A nanobody interface on a phage transcriptional protein

The surface that the binder covers is a patch of helices and adjoining loops, where methionine, alanine and leucine side chains lie among polar and charged neighbours. It belongs to a phage transcriptional protein from Gammaproteobacteria, and the binder is a nanobody of 123 residues. Every structure and outcome described here comes from computation, not from measurement.

The target sequence is: MTAQPTQINLLNHHAAKRLRQLREQMALSRPKFADLLGIPPTTIKNYELGYREIGGGLFLLIANHPDLKQHIDWLLTGQAPSQIAEA

The starting nanobody is: EVQLLESGGGEVQPGGSLRLSCAASGFTSSIIGMSWYRQAPGKQREWVSTITREGRTSYAESVKGRFTISRDNAKNTLYLQMSSLRAEDTAVYYCATTTEYRRGGRRSVTWYWGQGTLVTVKP

Here is the predicted structure of the unmutated complex.
Amino acid sequence: MTAQPTQINLLNHHAAKRLRQLREQMALSRPKFADLLGIPPTTIKNYELGYREIGGGLFLLIANHPDLKQHIDWLLTGQAPSQIAEA
Amino acid sequence: EVQLLESGGGEVQPGGSLRLSCAASGFTSSIIGMSWYRQAPGKQREWVSTITREGRTSYAESVKGRFTISRDNAKNTLYLQMSSLRAEDTAVYYCATTTEYRRGGRRSVTWYWGQGTLVTVKP
Repeated sequence: MTAQPTQINLLNHHAAKRLRQLREQMALSRPKFADLLGIPPTTIKNYELGYREIGGGLFLLIANHPDLKQHIDWLLTGQAPSQIAEA
Repeated sequence: EVQLLESGGGEVQPGGSLRLSCAASGFTSSIIGMSWYRQAPGKQREWVSTITREGRTSYAESVKGRFTISRDNAKNTLYLQMSSLRAEDTAVYYCATTTEYRRGGRRSVTWYWGQGTLVTVKP
């Protein structure tokens, strides 16, 4: 066991919190958020609750989604505040 | 189209309280949630709180326990009760709606924004 798996676990924990915050600030239930991304609601639940490490596919879907792509840098790093599409 | 008008901003001492209001009008049936955001000078706009159409609330960590979001459905009015205010809470506060619509058969989500109301917490 190396220090890198522990660091990845911590990074994933923070990304899961930001994923939940993104969904919540959009006022979306897990089923509606999952539908927006074309994935099962249980996948969103498992990611948000930390039952499973967030898969790279979720990040790819968000980064390529017209309504969500502006949030990818914040989701990955927490460095930029959550950005919202301007009207 | 949704129109949003904020009010209730002002100057307050540290530890004080303010209540912000936001009146929504227009085609409000597409609104799935209402939110508060804030922008301090020289900083990016940040999320503060959201209340869904179903009444579920959520808060940014920095305001949990001090701010309360609520909504009066009969008046289409959003509120933010702010207490235990700190200098760091000084910002322009914006009301926003999350709206859902279909574009080419796909679900889309967008925001409408108010003009903002200034909250200043004296140093």

Residues are numbered sequentially along each chain, not by an antibody scheme. Each step makes one replacement in the working design, meaning the best design so far, and is judged against it.

Introduced into the binder, Thr98 to Met gives a predicted affinity that is severely compromised. Thr98, in CDR3, rests against the target's Met26, whereas the methionine variant cannot be placed on the target with confidence. The longer side chain may not fit a space that suits the compact threonine, which is retained.

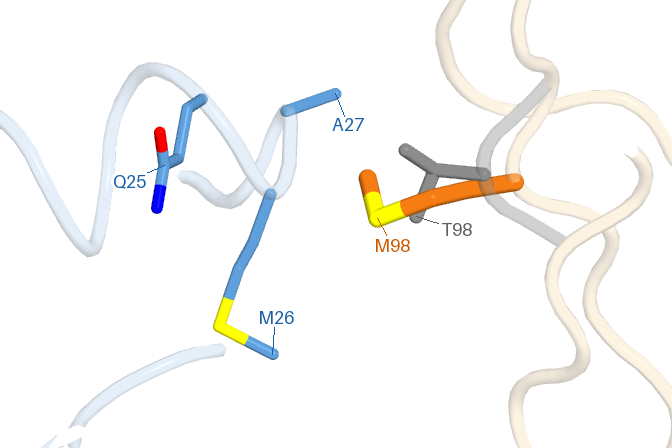
Thr98 to Met, overlaid on the earlier pose, with the old side chain in gray, the new one in orange and target residues Gln25, Met26 and Ala27 in blue. Here and below, any dashes link polar atoms that lie close in one sampled model; only those that persist from model to model count as bonds in the text.

The Arg56 to Lys variant is expected to show binding on par with the working design. In CDR2, Arg56 lies near the like charge of the target's Arg23, while lysine makes no lasting contact. Elsewhere, binder Thr98 gains a hydrogen bond to the backbone of target Met26, and binder Trp111 and Trp113 part from target Ile84. These changes may offset one another, and Arg56 stays.

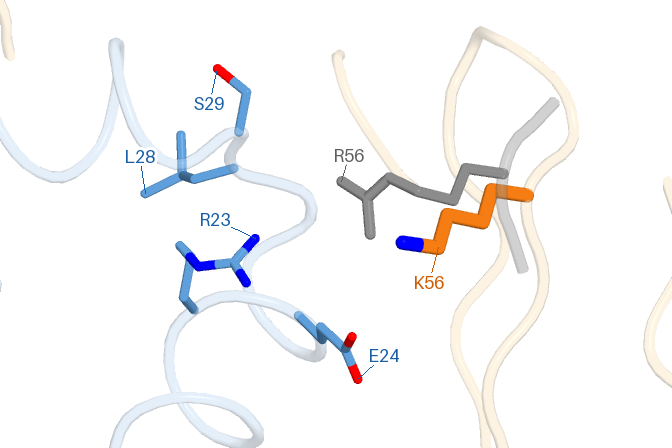
Arg56 to Lys, with target residues Arg23, Glu24, Leu28 and Ser29.

The model indicates that Ser35 to Gly greatly weakens the interface with the target. This CDR1 serine only grazes the target's Gln25, yet the variant has no reliable bound arrangement. So light a contact hardly explains the loss, although glycine might loosen the local backbone. The replacement is dropped.

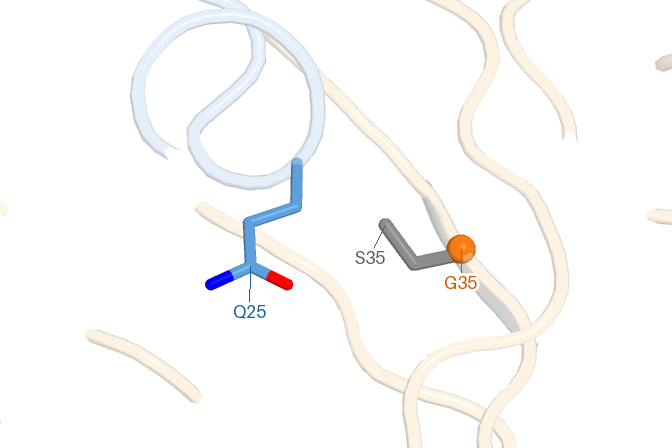
Ser35 to Gly, overlaid on the earlier pose, with target residue Gln25.

The predicted effect of Trp111 to Glu is that binding gets much stronger. The CDR3 tryptophan lies against the target's Met26 and Ile84. Glutamate keeps the Met26 contact, gives up Ile84 and forms hydrogen bonds to Gln70 and His71 on a target helix. It seems well matched to this mixed site, since its methylene groups can lie along the methionine while its carboxylate accepts hydrogen bonds from the amide and the imidazole.

The rest of the interface adjusts as well. Binder Ser35 gains a hydrogen bond to the backbone of target Gln25, and binder Tyr37 settles against the same residue. Binder Ser58 leaves target Glu24, and binder Arg53 comes near the like charge of target Lys32. The Glu111 variant becomes the working design.

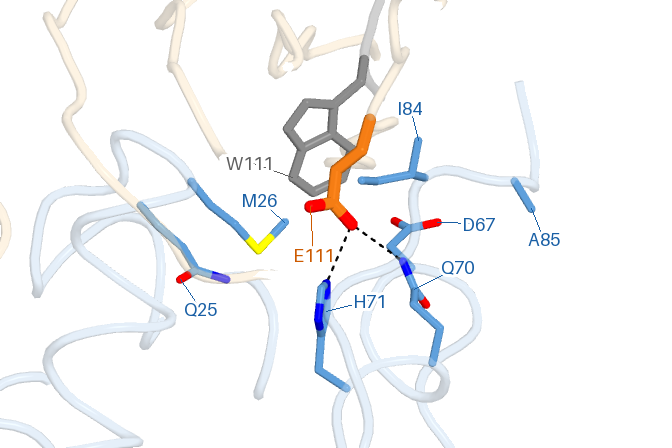
Trp111 to Glu, with target residues including Met26, Gln70, His71 and Ile84.

Against the target, the Thr52 to Asn variant is predicted to perform on par with the working design. Thr52 in CDR2 sits against the target's Ala27, which asparagine only brushes. This small contact apparently tolerates some loosening, but the replacement brings no advantage and is not carried forward.

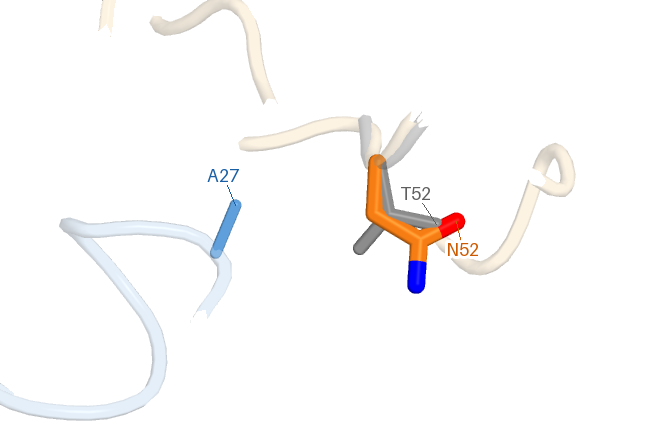
Thr52 to Asn, with target residue Ala27.

Introduced into CDR1, Ile32 to Phe gives a computed affinity that is sharply reduced. Isoleucine meets the target's Leu28, and phenylalanine touches both Leu28 and the target's Lys32. The contacts alone do not account for the decline, though a broad, rigid ring may be hard to accommodate here. Ile32 remains.

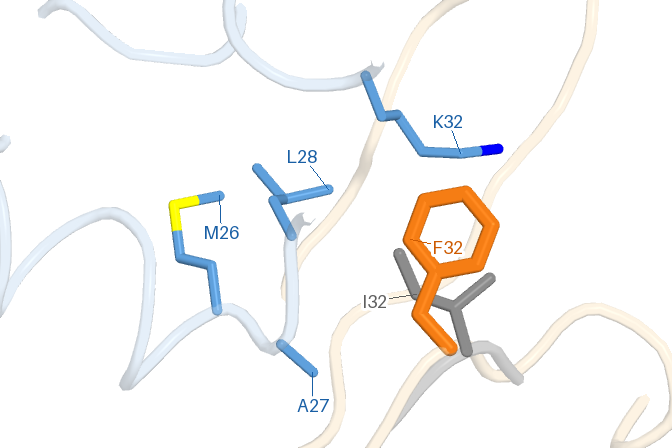
Ile32 to Phe, with target residues Met26, Ala27, Leu28 and Lys32.

The Glu111 to Leu variant is expected to bind far more weakly than the working design. Leucine reaches the target's Ile84 but loses the packing against Met26 and the hydrogen bonds to Gln70 and His71. Binder Ser58 regains target Glu24, while binder Ile32 separates from target Leu28 and binder Tyr37 loses a hydrogen bond to target Gln25. A hydrophobic contact with Ile84 appears to be a poor exchange for the polar pairing, and Glu111 is kept.

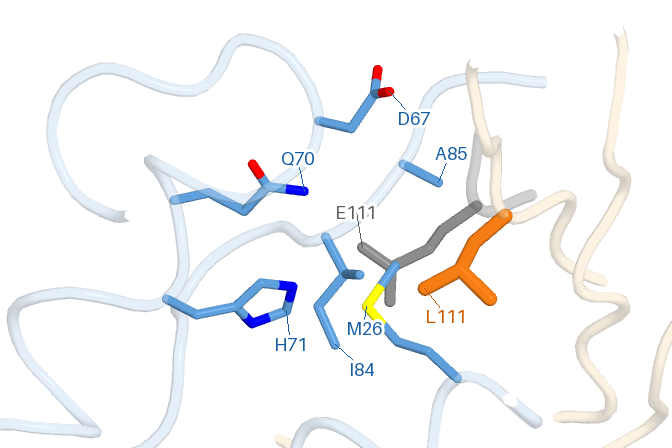
Glu111 to Leu, with target residues including Met26, Gln70, His71 and Ile84.

According to the model, Gly33 to Ala weakens the interface drastically. Gly33 in CDR1 makes only glancing contact with the target's Ala27, and no dependable complex emerges with alanine. There may be no room for even a methyl group, or the backbone may need a conformation that glycine adopts more easily. The glycine stays.

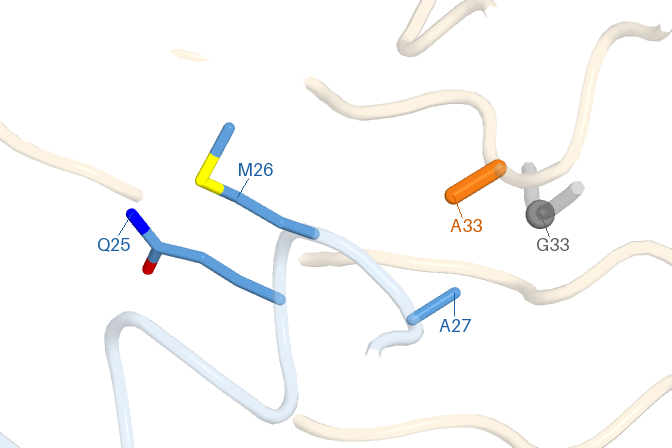
Gly33 to Ala, with target residues Gln25, Met26 and Ala27.

The expected effect of Ile32 to Leu is that binding gets neither stronger nor weaker. The side chain's packing shifts from the target's Leu28 to its Lys32, and binder Arg53 no longer lies near that lysine. Taken with the phenylalanine result, this suggests that a medium aliphatic side chain matters more than which neighbour it touches. The working design keeps Ile32.

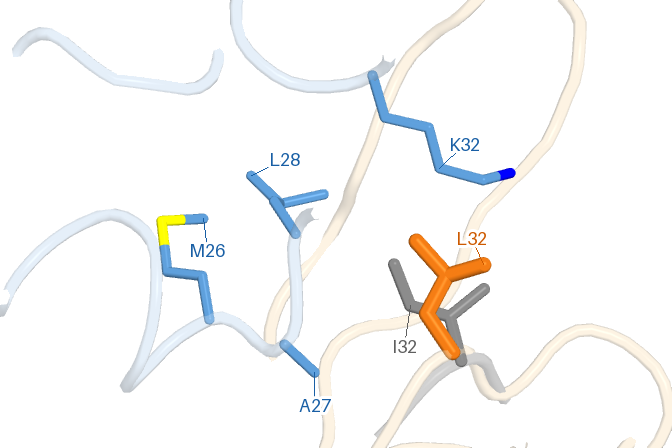
Ile32 to Leu, with target residues Met26, Ala27, Leu28 and Lys32.

Against the target, the Glu111 to Arg variant is expected to perform far worse than the working design. Arginine still lies against the target's Met26, but the hydrogen bonds to Gln70 and His71 disappear, and binder Arg107 loses contact with target Leu36. Touching Met26 seems insufficient, and a guanidinium group, which donates hydrogen bonds, probably cannot stand in for a carboxylate. The replacement is discarded.

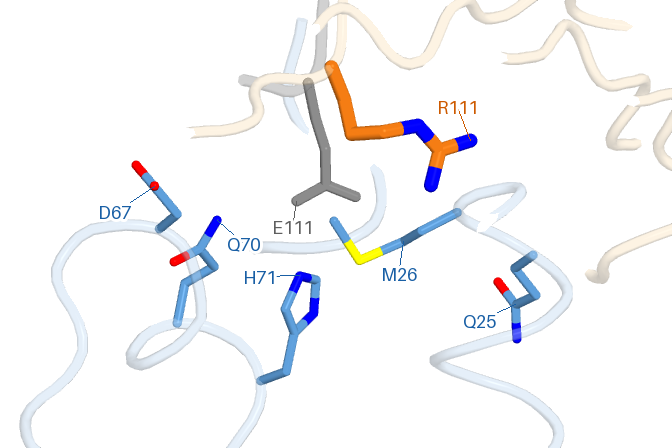
Glu111 to Arg, with target residues including Met26, Asp67, Gln70 and His71.

Placed in the binder, Glu111 to Ser gives a modelled affinity that is heavily compromised. Serine holds none of glutamate's contacts with the target's Met26, Gln70 and His71, and binder Tyr37 loses its hydrogen bond to target Gln25. Although polar, it is probably too short to reach these partners. The earlier gain therefore seems to owe more to glutamate itself than to removal of the bulky tryptophan, and Glu111 stays.

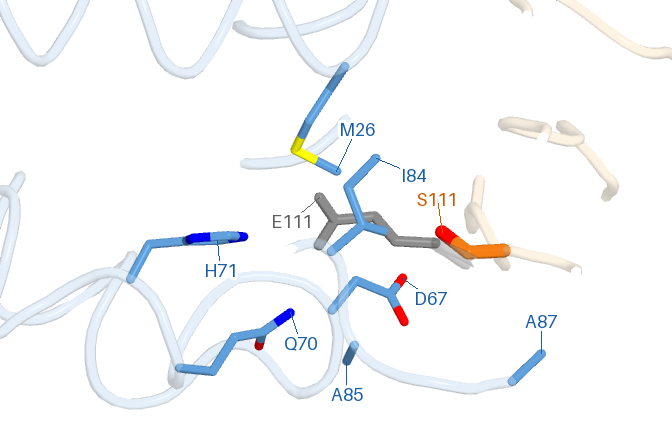
Glu111 to Ser, with target residues including Met26, Asp67, Gln70 and His71.

The Thr50 to Tyr variant is predicted to show much weaker binding than the working design. Thr50 in CDR2 forms a hydrogen bond to the backbone of the target's Gln25 and fits against both Gln25 and Ala27. With tyrosine, the binder finds no convincing position, plausibly because a large ring prevents so close an approach to the target backbone. Threonine is retained.

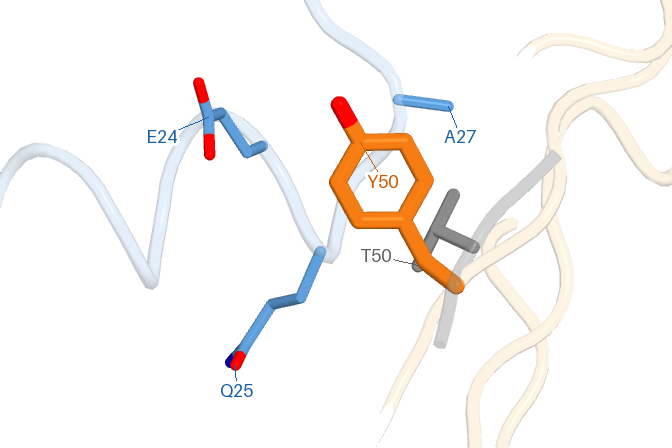
Thr50 to Tyr, with target residues Glu24, Gln25 and Ala27.

The model indicates that Ser35 to His severely weakens the interface. In the working design, Ser35 is hydrogen bonded to the backbone of the target's Gln25, whereas the placement of the histidine variant is uncertain. Since glycine also fares badly, the position appears to need a side chain that is present but small, with the hydroxyl a likely asset. Ser35 remains.

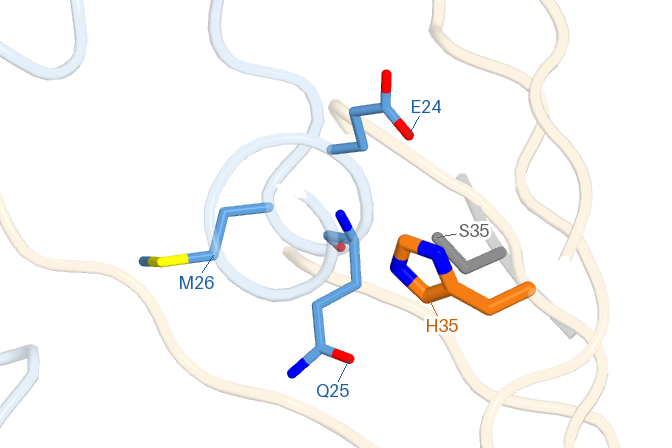
Ser35 to His, with target residues Glu24, Gln25 and Met26.

The computed effect of Arg107 to Tyr is that binding gets stronger. This CDR3 arginine forms a salt bridge with the target's Asp35 and touches its Leu36, but also sits near the positive charge of its Lys32. Tyrosine gives up the salt bridge and lies against Lys32, Asp35 and Leu36 together. On a helix that presents opposite charges side by side, a neutral ring can plausibly cover the surface without being repelled by either. Tyr107 joins Glu111 in the working design.

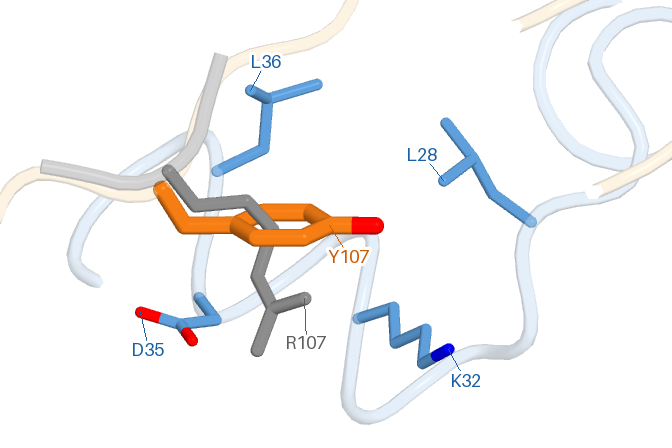
Arg107 to Tyr, with target residues Leu28, Lys32, Asp35 and Leu36.

Against the target, the Val109 to Glu variant is predicted to perform far worse than the working design. Val109 in CDR3 nestles against the target's Leu36 and Asp67 and makes a backbone hydrogen bond to Asp67. The variant yields no trustworthy complex, perhaps because it brings a negative charge beside both a hydrophobic leucine and another carboxylate. Valine is kept.

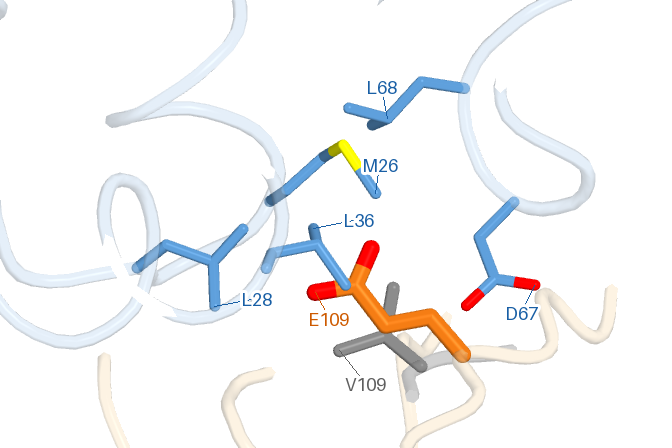
Val109 to Glu, overlaid on the earlier pose, with target residues including Leu36, Asp67 and Leu68.

Introduced into the binder, Tyr107 to Glu gives an expected affinity that is greatly diminished. Tyrosine covers the target's Lys32, Asp35 and Leu36, while the glutamate variant cannot be positioned reliably. Glutamate could in principle pair with Lys32, but repulsion from Asp35 and the loss of the ring probably outweigh that. Tyr107 stays.

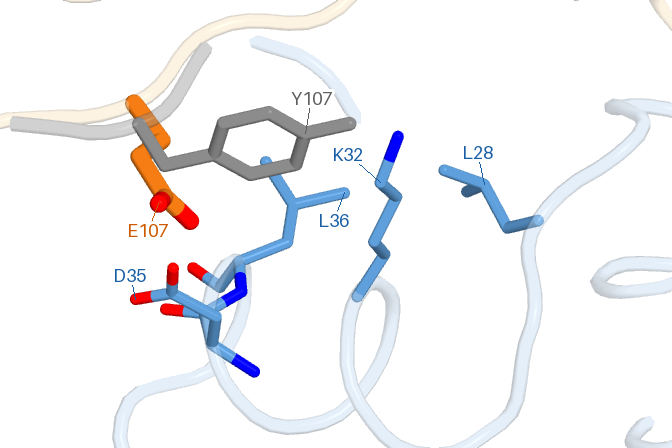
Tyr107 to Glu, overlaid on the earlier pose, with target residues Leu28, Lys32, Asp35 and Leu36.

The Thr50 to Tyr variant, now made with Tyr107 present, is expected to show weaker binding than the working design. This time the tyrosine can be located, lying against the target's Glu24 and Gln25, but it lacks threonine's hydrogen bond to the Gln25 backbone and its contact with Ala27. Binder Trp47 also loses target Gln21, and binder Thr52 loses target Ala27. This is consistent with a bulky ring holding its neighbours away from the surface, and Thr50 is retained.

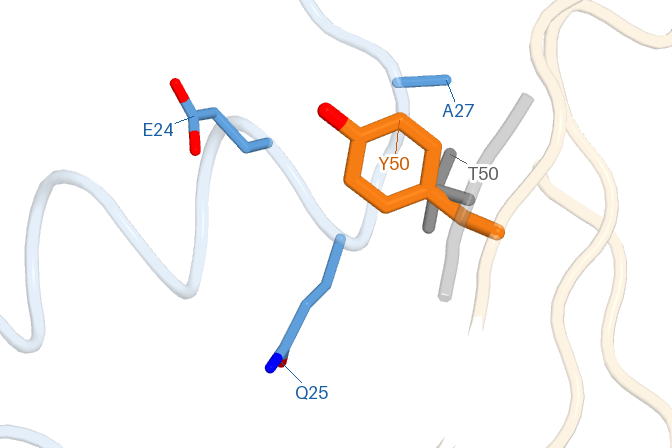
Thr50 to Tyr, shown with target residues Glu24, Gln25 and Ala27.

The best design overall carries Trp111 to Glu and Arg107 to Tyr, both in CDR3. It is predicted to bind far better than the starting nanobody, and its interface is modelled with confidence.

Its sequence is: EVQLLESGGGEVQPGGSLRLSCAASGFTSSIIGMSWYRQAPGKQREWVSTITREGRTSYAESVKGRFTISRDNAKNTLYLQMSSLRAEDTAVYYCATTTEYRRGGRYSVTEYWGQGTLVTVKP

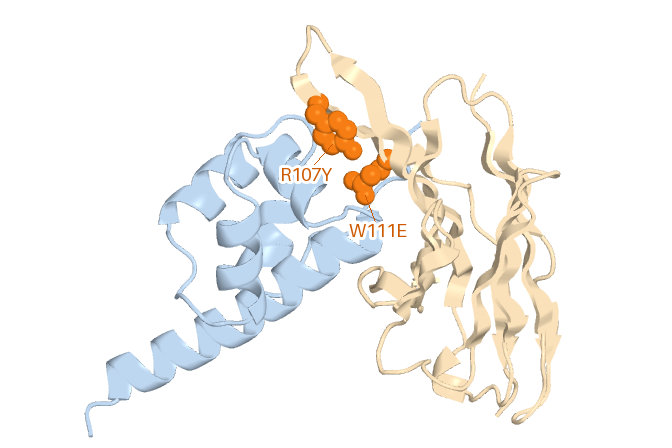
The whole final complex, with the target in pale blue, the binder in pale orange and the replaced side chains, Tyr107 and Glu111, as orange spheres.

The predictions favor a binder that approaches the target's Gln25 to Leu28 stretch with compact side chains. Binder Ser35 and Thr50 form hydrogen bonds to the backbone of target Gln25, binder Thr98 does the same at target Met26, and binder Gly33 lies close by. Every enlargement tried at these positions is unfavorable, as is trimming Ser35 to glycine. Binder position 32 accepts isoleucine or leucine but not phenylalanine, while positions 52 and 56 tolerate the modest replacements tried.

In CDR3, the predictions favor glutamate at position 111, long enough to touch the target's Met26 and form hydrogen bonds to its Gln70 and His71, over tryptophan, leucine, arginine or serine. They favor a neutral aromatic residue at position 107, across the target's Lys32, Asp35 and Leu36, and a small hydrophobic one at position 109, with glutamate to be avoided at both. Salt bridges from binder Glu100 to target Lys32 and from binder Arg102 to target Asp35 add to the modelled interface, as do the binder's framework residues Tyr37, Gln44 and Trp47, although no step tests their contributions.